# A helical minibinder against a Nudix hydrolase

The binder covers a patch of strands and neighboring loops on a Nudix hydrolase domain-containing protein from Pseudomonadota. This surface mixes nonpolar side chains with arginines and acidic residues, and the 70-residue minibinder lays two helices across it.

Target sequence: MTPWRPPQNIRAKVIGLAWRGDLLLAMEIRDDAGRLKGLRPLGGSIAFGETRDEALIREFREELGCGVTRTGPWSVFENIFRHEGALGHEIVFAADLDLHDAALYGRDAIAFREDDGTPCLARWVRPDALDEGMALFPDGLAAALMARP

Starting binder sequence: GLTEEERERLRRSIRNHLETMIDLAELAAEWLAEKRRKGEEEAVKAQTAQVIVMLRDLFEEVVRKAKALQ

Backbone model:
Amino acid sequence: MTPWRPPQNIRAKVIGLAWRGDLLLAMEIRDDAGRLKGLRPLGGSIAFGETRDEALIREFREELGCGVTRTGPWSVFENIFRHEGALGHEIVFAADLDLHDAALYGRDAIAFREDDGTPCLARWVRPDALDEGMALFPDGLAAALMARP
Amino acid sequence: GLTEEERERLRRSIRNHLETMIDLAELAAEWLAEKRRKGEEEAVKAQTAQVIVMLRDLFEEVVRKAKALQ
Repeated sequence: MTPWRPPQNIRAKVIGLAWRGDLLLAMEIRDDAGRLKGLRPLGGSIAFGETRDEALIREFREELGCGVTRTGPWSVFENIFRHEGALGHEIVFAADLDLHDAALYGRDAIAFREDDGTPCLARWVRPDALDEGMALFPDGLAAALMARP
Repeated sequence: GLTEEERERLRRSIRNHLETMIDLAELAAEWLAEKRRKGEEEAVKAQTAQVIVMLRDLFEEVVRKAKALQ
């Protein structure tokens, strides 16, 4: 069994931007040694035949057991990245949303399972004040958030 | 010194971290059992190491917050 590598195609994804004041909900991204590389908002691939809104709702229900309401327009990012030497290419649609489960706003760290069942942690982070060496994925998201009025 | 509101916020954060450590351990145990039943030994080995690091990181945060309360 080989470790996951990005497929050799362009994928379409959604991410949801949930806010607790100035803090963004984001999941930890760790390297193969378990070291924290950075953070990304929750979401996932748009399935064949799904709209972006359908994918957003499905992903949050699957991962957090939580309904969502999109509260803003879609932004688009081209996410071209390397993982373990392999090139990945995604078109990522991002939108603000409200979580329907108010208890999640009171949790500083949230354990959940990603689509493949892998245990993960989500946190509320300030996208403009990440620790040194920490990245916010996809590339360009942090800059776009800082440019908001 | 910390205000009483700041102290209460730290106490709630510590409680949440401890609860999250339990949740993570339970999710990981379920995932590892599933992978072992499927004979995916490399996945079990890799994910066990990763979960240990995640739990250690959460525990270190709890210790720092507890020290701030002193």

All structures and effects on binding here are computed, and none has been tested by experiment. Each round mutates the template, meaning the best binder so far, and is compared with it.

## The central strands and the charged rim

What does L27F+L58Y do, with an aromatic ring on each helix? Predicted affinity falls sharply. Phe27 touches target Ala111, Phe112 and Arg113 as leucine does, while Tyr58 stays on target Leu121 and adds a hydrogen bond to Glu28. However, binder Glu34 and Glu61 lose their salt bridges to target Arg113 and Arg123, perhaps because the added bulk shifts the helices.

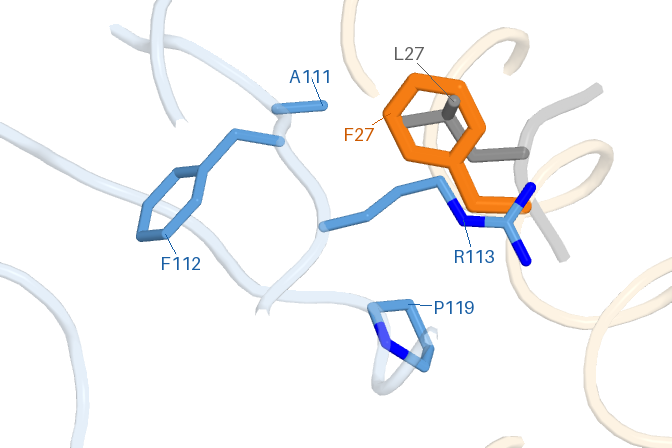
L27F beside target Ala111, Phe112 and Arg113, with the old side chain gray, the new one orange and target residues blue. Only one of the repeated predictions is pictured each time, with dashes for its possible hydrogen bonds; the text goes by what most predictions agree on, which may be fewer bonds.

How does H17R+E61W compare? It ranks worse. Position 17 on the first helix only grazes the target with either side chain. On the second helix, Trp61 gives up glutamate's salt bridge to target Arg123 and finds no lasting partner, a plausible source of the loss.

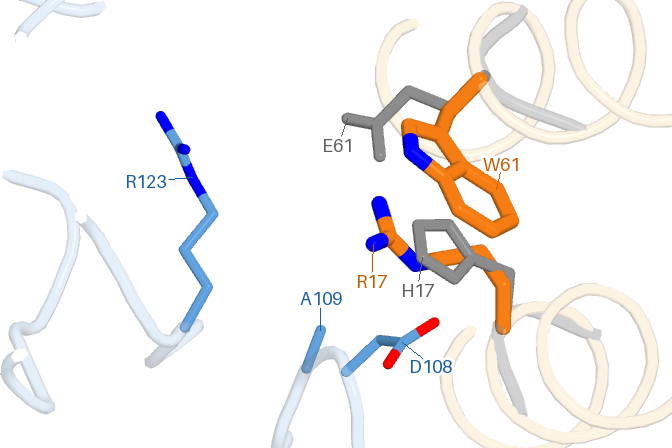
H17R+E61W with target Asp108, Ala109 and Arg123.

What follows from T20M+L27Q, both on the first helix? The pair is expected to reduce affinity greatly. In the template, Thr20 hydrogen-bonds to target Arg107 and the Ala109 backbone, and Leu27 covers a target strand. The variant cannot be placed reliably, so its new contacts are unknown.

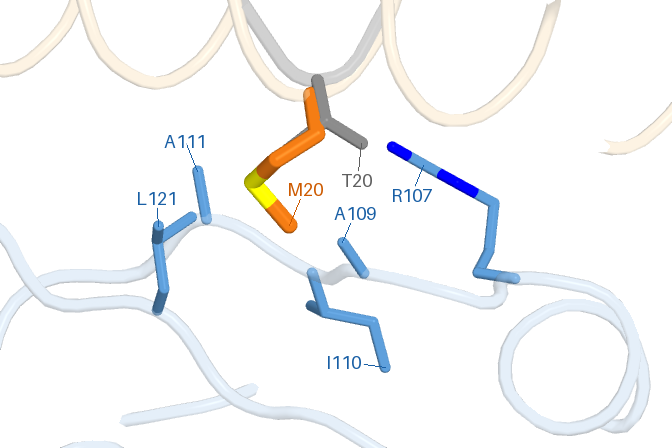
T20M, overlaid on the template's pose, near target Arg107, Ala109 and Ile110.

And S13V+T20Y, on the same helix? This too ranks far worse. It removes the Ser13 hydroxyl that bonds to target Asp108 and replaces the compact Thr20 with a large ring. Again the modeled placement is uncertain. Both variants with this problem alter Thr20, which suggests that it matters, though neither isolates it.

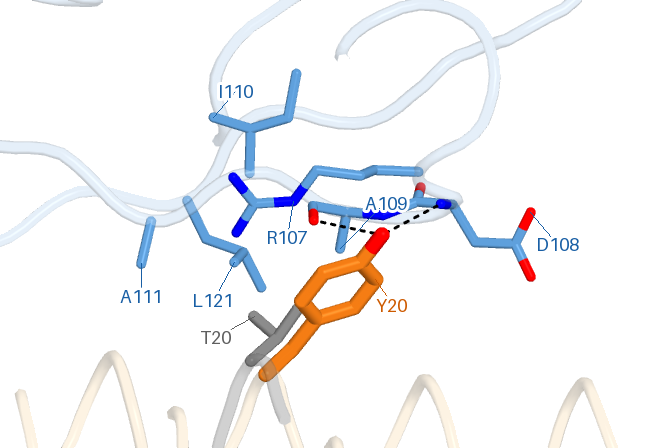
T20Y among target Arg107, Ala109, Ile110 and Ala111.

How does N16L+E61R, which includes a charge reversal, fare? Predicted affinity falls. Leu16 only brushes target Arg107, on which asparagine rests. Arg61 forms a salt bridge with target Glu28 but lies against Arg123, glutamate's former partner, where repulsion may offset the gain.

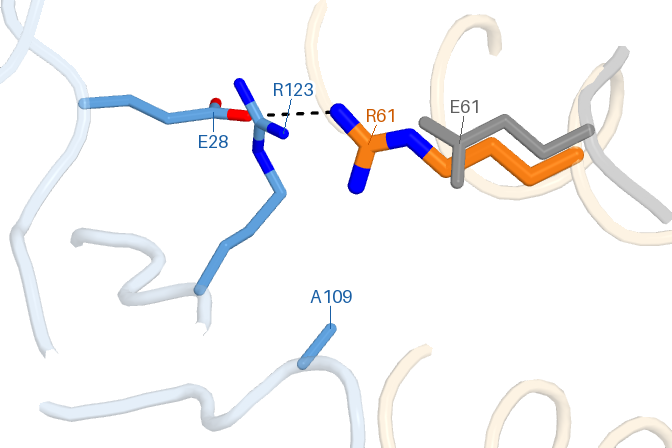
E61R with target Glu28 and Arg123.

What happens when L27D+M54R puts charges in the middle of both helices? The design ranks far worse. Asp27 keeps contact with target Arg113 but leaves Ala111 and Phe112. Arg54 bonds to the target's Pro119 backbone, yet loses methionine's packing against Cys120 and Leu121 and sits near the positive Arg30. Charges probably suit these partly nonpolar sites poorly.

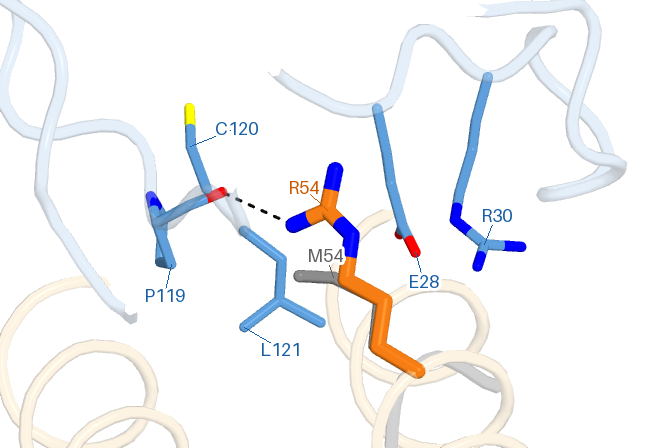
M54R near target Arg30, Pro119, Cys120 and Leu121.

## Around target Pro119 and the Asp32 loop

What is the effect of L27I+V53A, one mutation on each helix? Predicted affinity rises, and this design becomes the template. Ile27 retains leucine's contacts and also reaches target Pro119. Ala53 settles against target Gly34, which valine only skims, and binder Ala46 meets target Asp32. A closer fit may outweigh losses elsewhere, including the salt bridge from binder Glu34, but neither mutation can be credited alone.

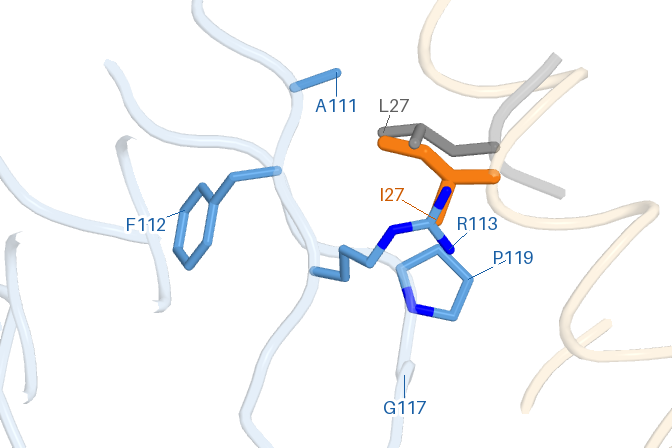
L27I with target Ala111, Phe112, Arg113 and Pro119.

Where does W31Y+A46V rank? Better, so both mutations are carried forward in a new template. Late in the first helix, Tyr31 lies on target Gly117, Thr118 and Pro119, as tryptophan does. Early in the second, Val46 keeps alanine's partners, target Pro3 and Asp32. Valine may fill that space more fully, but the contacts do not explain the gain.

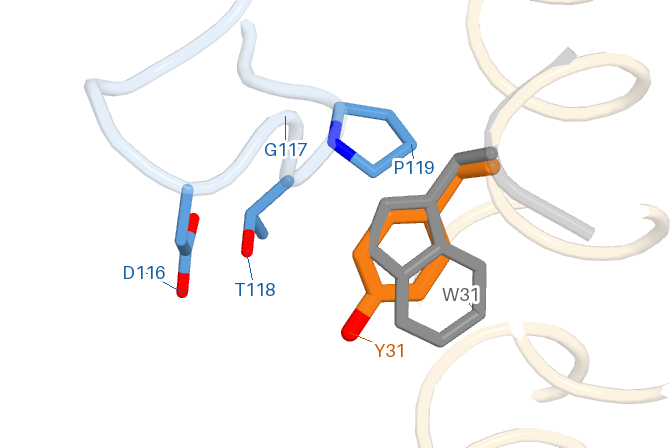
W31Y over target Gly117, Thr118 and Pro119.

What comes of the two asparagines in S13N+V46N? Predicted affinity is about the same, and the template stays. Asn13 loses serine's hydrogen bond to target Asp108, and Asn46 touches target Asp32 but no longer Pro3. New salt bridges, from binder Glu19 to target Arg107 and binder Lys65 to target Asp108, may compensate.

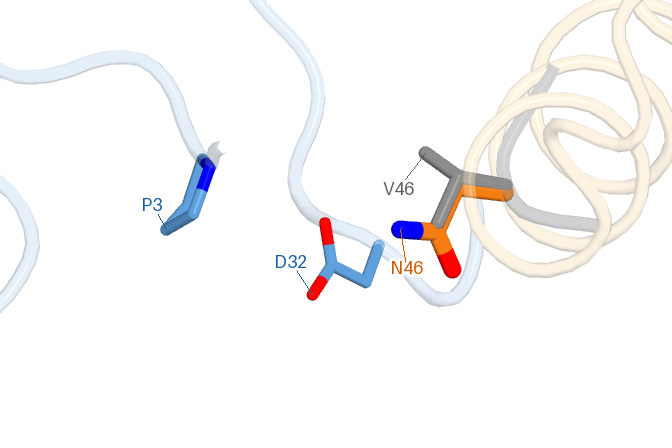
V46N beside target Pro3 and Asp32.

What if Y31W+A53V restores two starting residues? The design ranks worse. Both positions keep their target partners, but binder Gln50 loses its hydrogen bond and packing with target Arg30, and binder Glu42 leaves target Pro3. The larger side chains may alter how the second helix sits. The comparison favors Tyr31 and Ala53 as a pair without separating them.

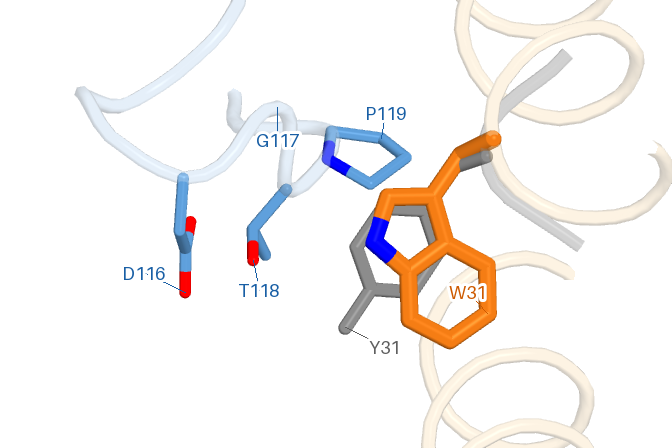
Y31W with target Gly117, Thr118 and Pro119.

## The target's N-terminus and Arg107 loop

Does N16I+E42V, with nonpolar residues at opposite ends of the interface, change the prediction? Hardly at all, and neither mutation is kept. Ile16 rests on target Arg107, which asparagine only grazes in this template. Val42 keeps glutamate's contact with target Pro3 and adds Thr2. These outlying contacts seem to count for little.

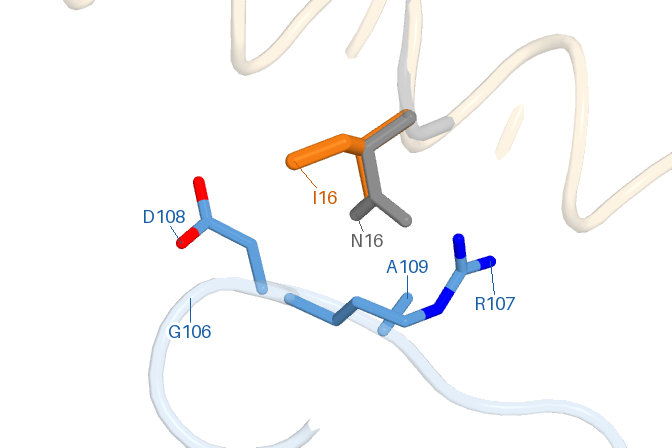
N16I near target Gly106, Arg107 and Asp108.

How about E30Q+E42Y, which removes two negative charges? It ranks level with the template, which is retained. On the first helix, Gln30 replaces a salt bridge to target Arg113 with a hydrogen bond. Tyr42 stays on target Pro3 and gains a hydrogen bond to Asp32. The effects may be small, or they may cancel.

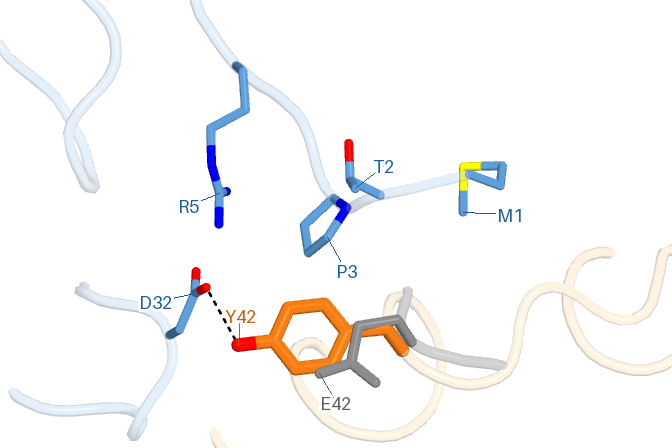
E42Y with target Thr2, Pro3 and Asp32.

What do the two methionines of T20M+A28M do on the first helix? They are expected to reduce affinity. Met28 touches target Pro119 just as alanine does. Met20 still lies against target Ala109, Ile110 and Ala111, but has no hydroxyl for threonine's hydrogen bonds, and binder Asp23 loses its salt bridge to target Arg107. The lost polar network is the likelier cause.

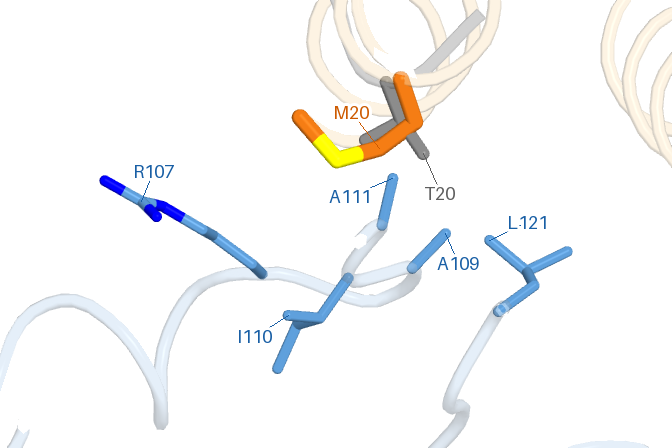
T20M beside target Arg107, Ala109, Ile110 and Ala111.

How does N16I+T20E turn out? Predicted affinity falls. Ile16 makes only glancing contact. Glu20 forms a salt bridge with target Arg107 and bonds to the backbone of Ala111 instead of Ala109, while binder Asp23 loses its own bridge to that arginine. Since N16I also appears in a neutral pair, suspicion rests on glutamate, which may merely take over its neighbor's partner.

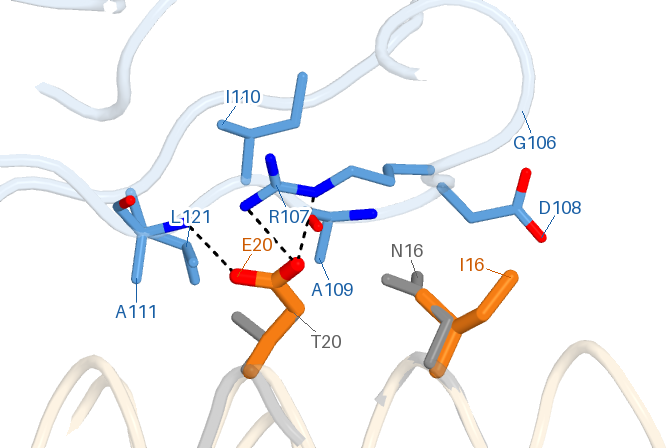
N16I+T20E with target Arg107, Ala109 and Ala111.

## Across the strands to the flanking loops

What does S13K+L24W bring to the first helix? A large drop in predicted affinity. Lys13 trades serine's hydrogen bond for a salt bridge with target Asp108, but also approaches target Arg20. Trp24 extends beyond leucine's partner, target Ala111, to Pro119 and Cys120. Binder Glu42 and Val46 both leave target Pro3, suggesting that the bulky central ring shifts the binder.

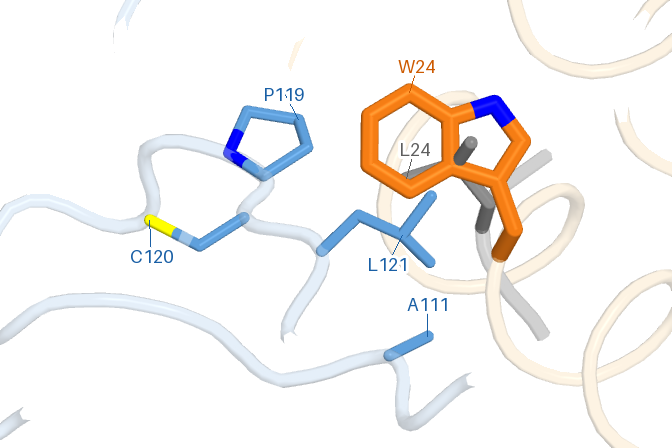
L24W among target Ala111, Pro119 and Cys120.

And V46Y+K65T, toward either end of the second helix? The ranking is essentially unchanged, so the template stands. Tyr46 keeps valine's partners, reaches target Met1 and hydrogen-bonds to target Asp32, while binder Glu40 and Glu42 lose their contacts with the target's N-terminus. This looks like an even trade. Position 65 has no stable partner before or after.

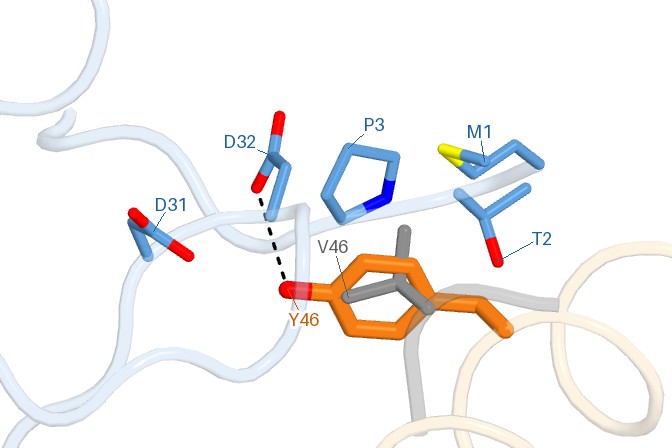
V46Y near target Met1, Pro3 and Asp32.

How does the design respond to M54F+E61Q, also on the second helix? It ranks worse. Phe54 keeps methionine's contacts with target Arg30 and Leu121 and adds Glu28 and Cys120, while binder Ala28 loses target Pro119. Position 61 has no persistent contact in either this template or the variant. A rigid ring may fit less well than flexible methionine, despite touching more of the target.

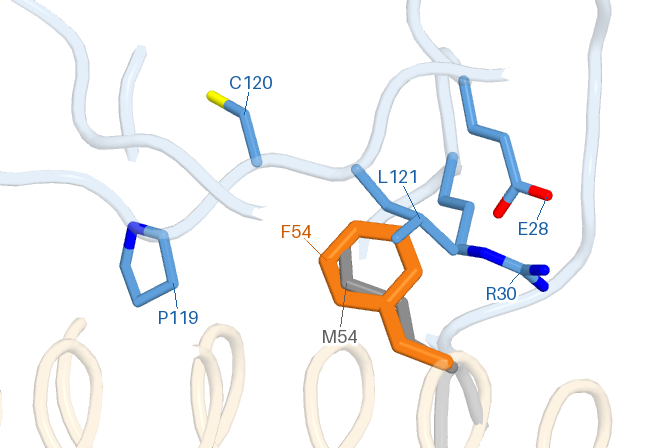
M54F with target Glu28, Arg30, Cys120 and Leu121.

What results from Y31T+A43I, on either side of the binder's connecting loop? Predicted affinity holds roughly steady, and the pair is not adopted. Thr31 gives up the ring's contacts with target Thr118 and Pro119, but touches Arg113 and bonds to the Gly117 backbone. Ile43 lies against target Met1 and Thr2, where alanine scarcely reaches. These gains may balance the missing ring.

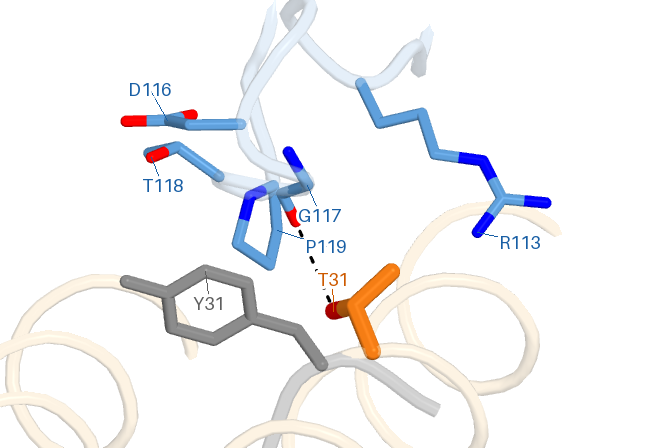
Y31T beside target Arg113, Gly117, Thr118 and Pro119.

Where does N16D+Y31F land? It ranks about the same, leaving the template in place. Phe31 preserves tyrosine's contacts, so the hydroxyl appears dispensable. Asp16 gains a salt bridge to target Arg107 and hydrogen bonds to the adjoining backbone. However, it sits near the negative target Asp108, and binder Asp23 loses its salt bridge, which may cancel the benefit.

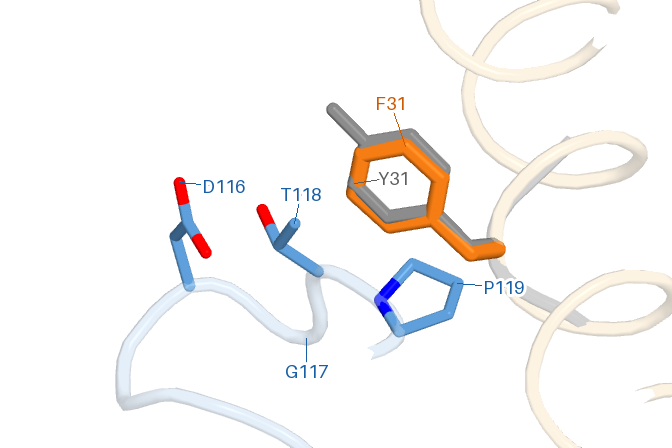
Y31F over target Gly117, Thr118 and Pro119.

## What this surface wants from a binder

The best design overall carries L27I+W31Y+A46V+V53A. It ranks far better than the start, and its interface is predicted with confidence.

Its sequence: GLTEEERERLRRSIRNHLETMIDLAEIAAEYLAEKRRKGEEEAVKVQTAQVIAMLRDLFEEVVRKAKALQ

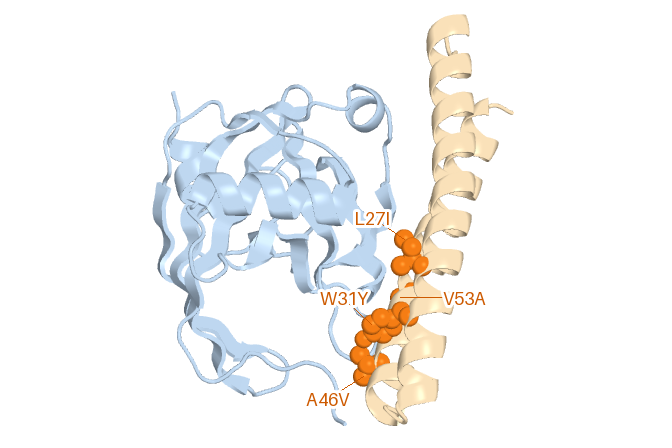
The whole complex, with the target pale blue, the binder pale orange and the side chains of L27I+W31Y+A46V+V53A as orange spheres.

The predictions favor medium-sized nonpolar side chains over the target's strands. Binder Leu24 and Ile27 cover the stretch from target Ala111 to Arg113, with isoleucine also reaching Pro119, while binder Met54 and Leu58 meet target Leu121. Every variant with an aromatic, polar or charged replacement at these positions ranks worse, although each carries two mutations.

Beside this core, they favor the small hydroxyl-bearing Thr20 on the binder, bonded to target Arg107 and the Ala109 backbone. Designs with methionine, tyrosine or glutamate there all rank lower. Binder Asp23, Glu30 and Asp57 pair with target Arg107, Arg113 and Arg30 respectively, though the aspartates are never varied and glutamine appears tolerated at binder position 30.

Toward the loops, the preferred binder combination is a small Ala53 against target Gly34, Val46 against target Pro3 and Asp32, and Tyr31 over target Gly117 to Pro119, with binder Gln50 bonding to the backbone of target Arg30 and Asp31. Binder positions 16, 31, 42, 43 and 46 accept alternatives with little predicted change. The predictions argue against crowding the center, losing Thr20 or placing positive charges beside the target's arginines, even when the new side chain picks up extra contacts.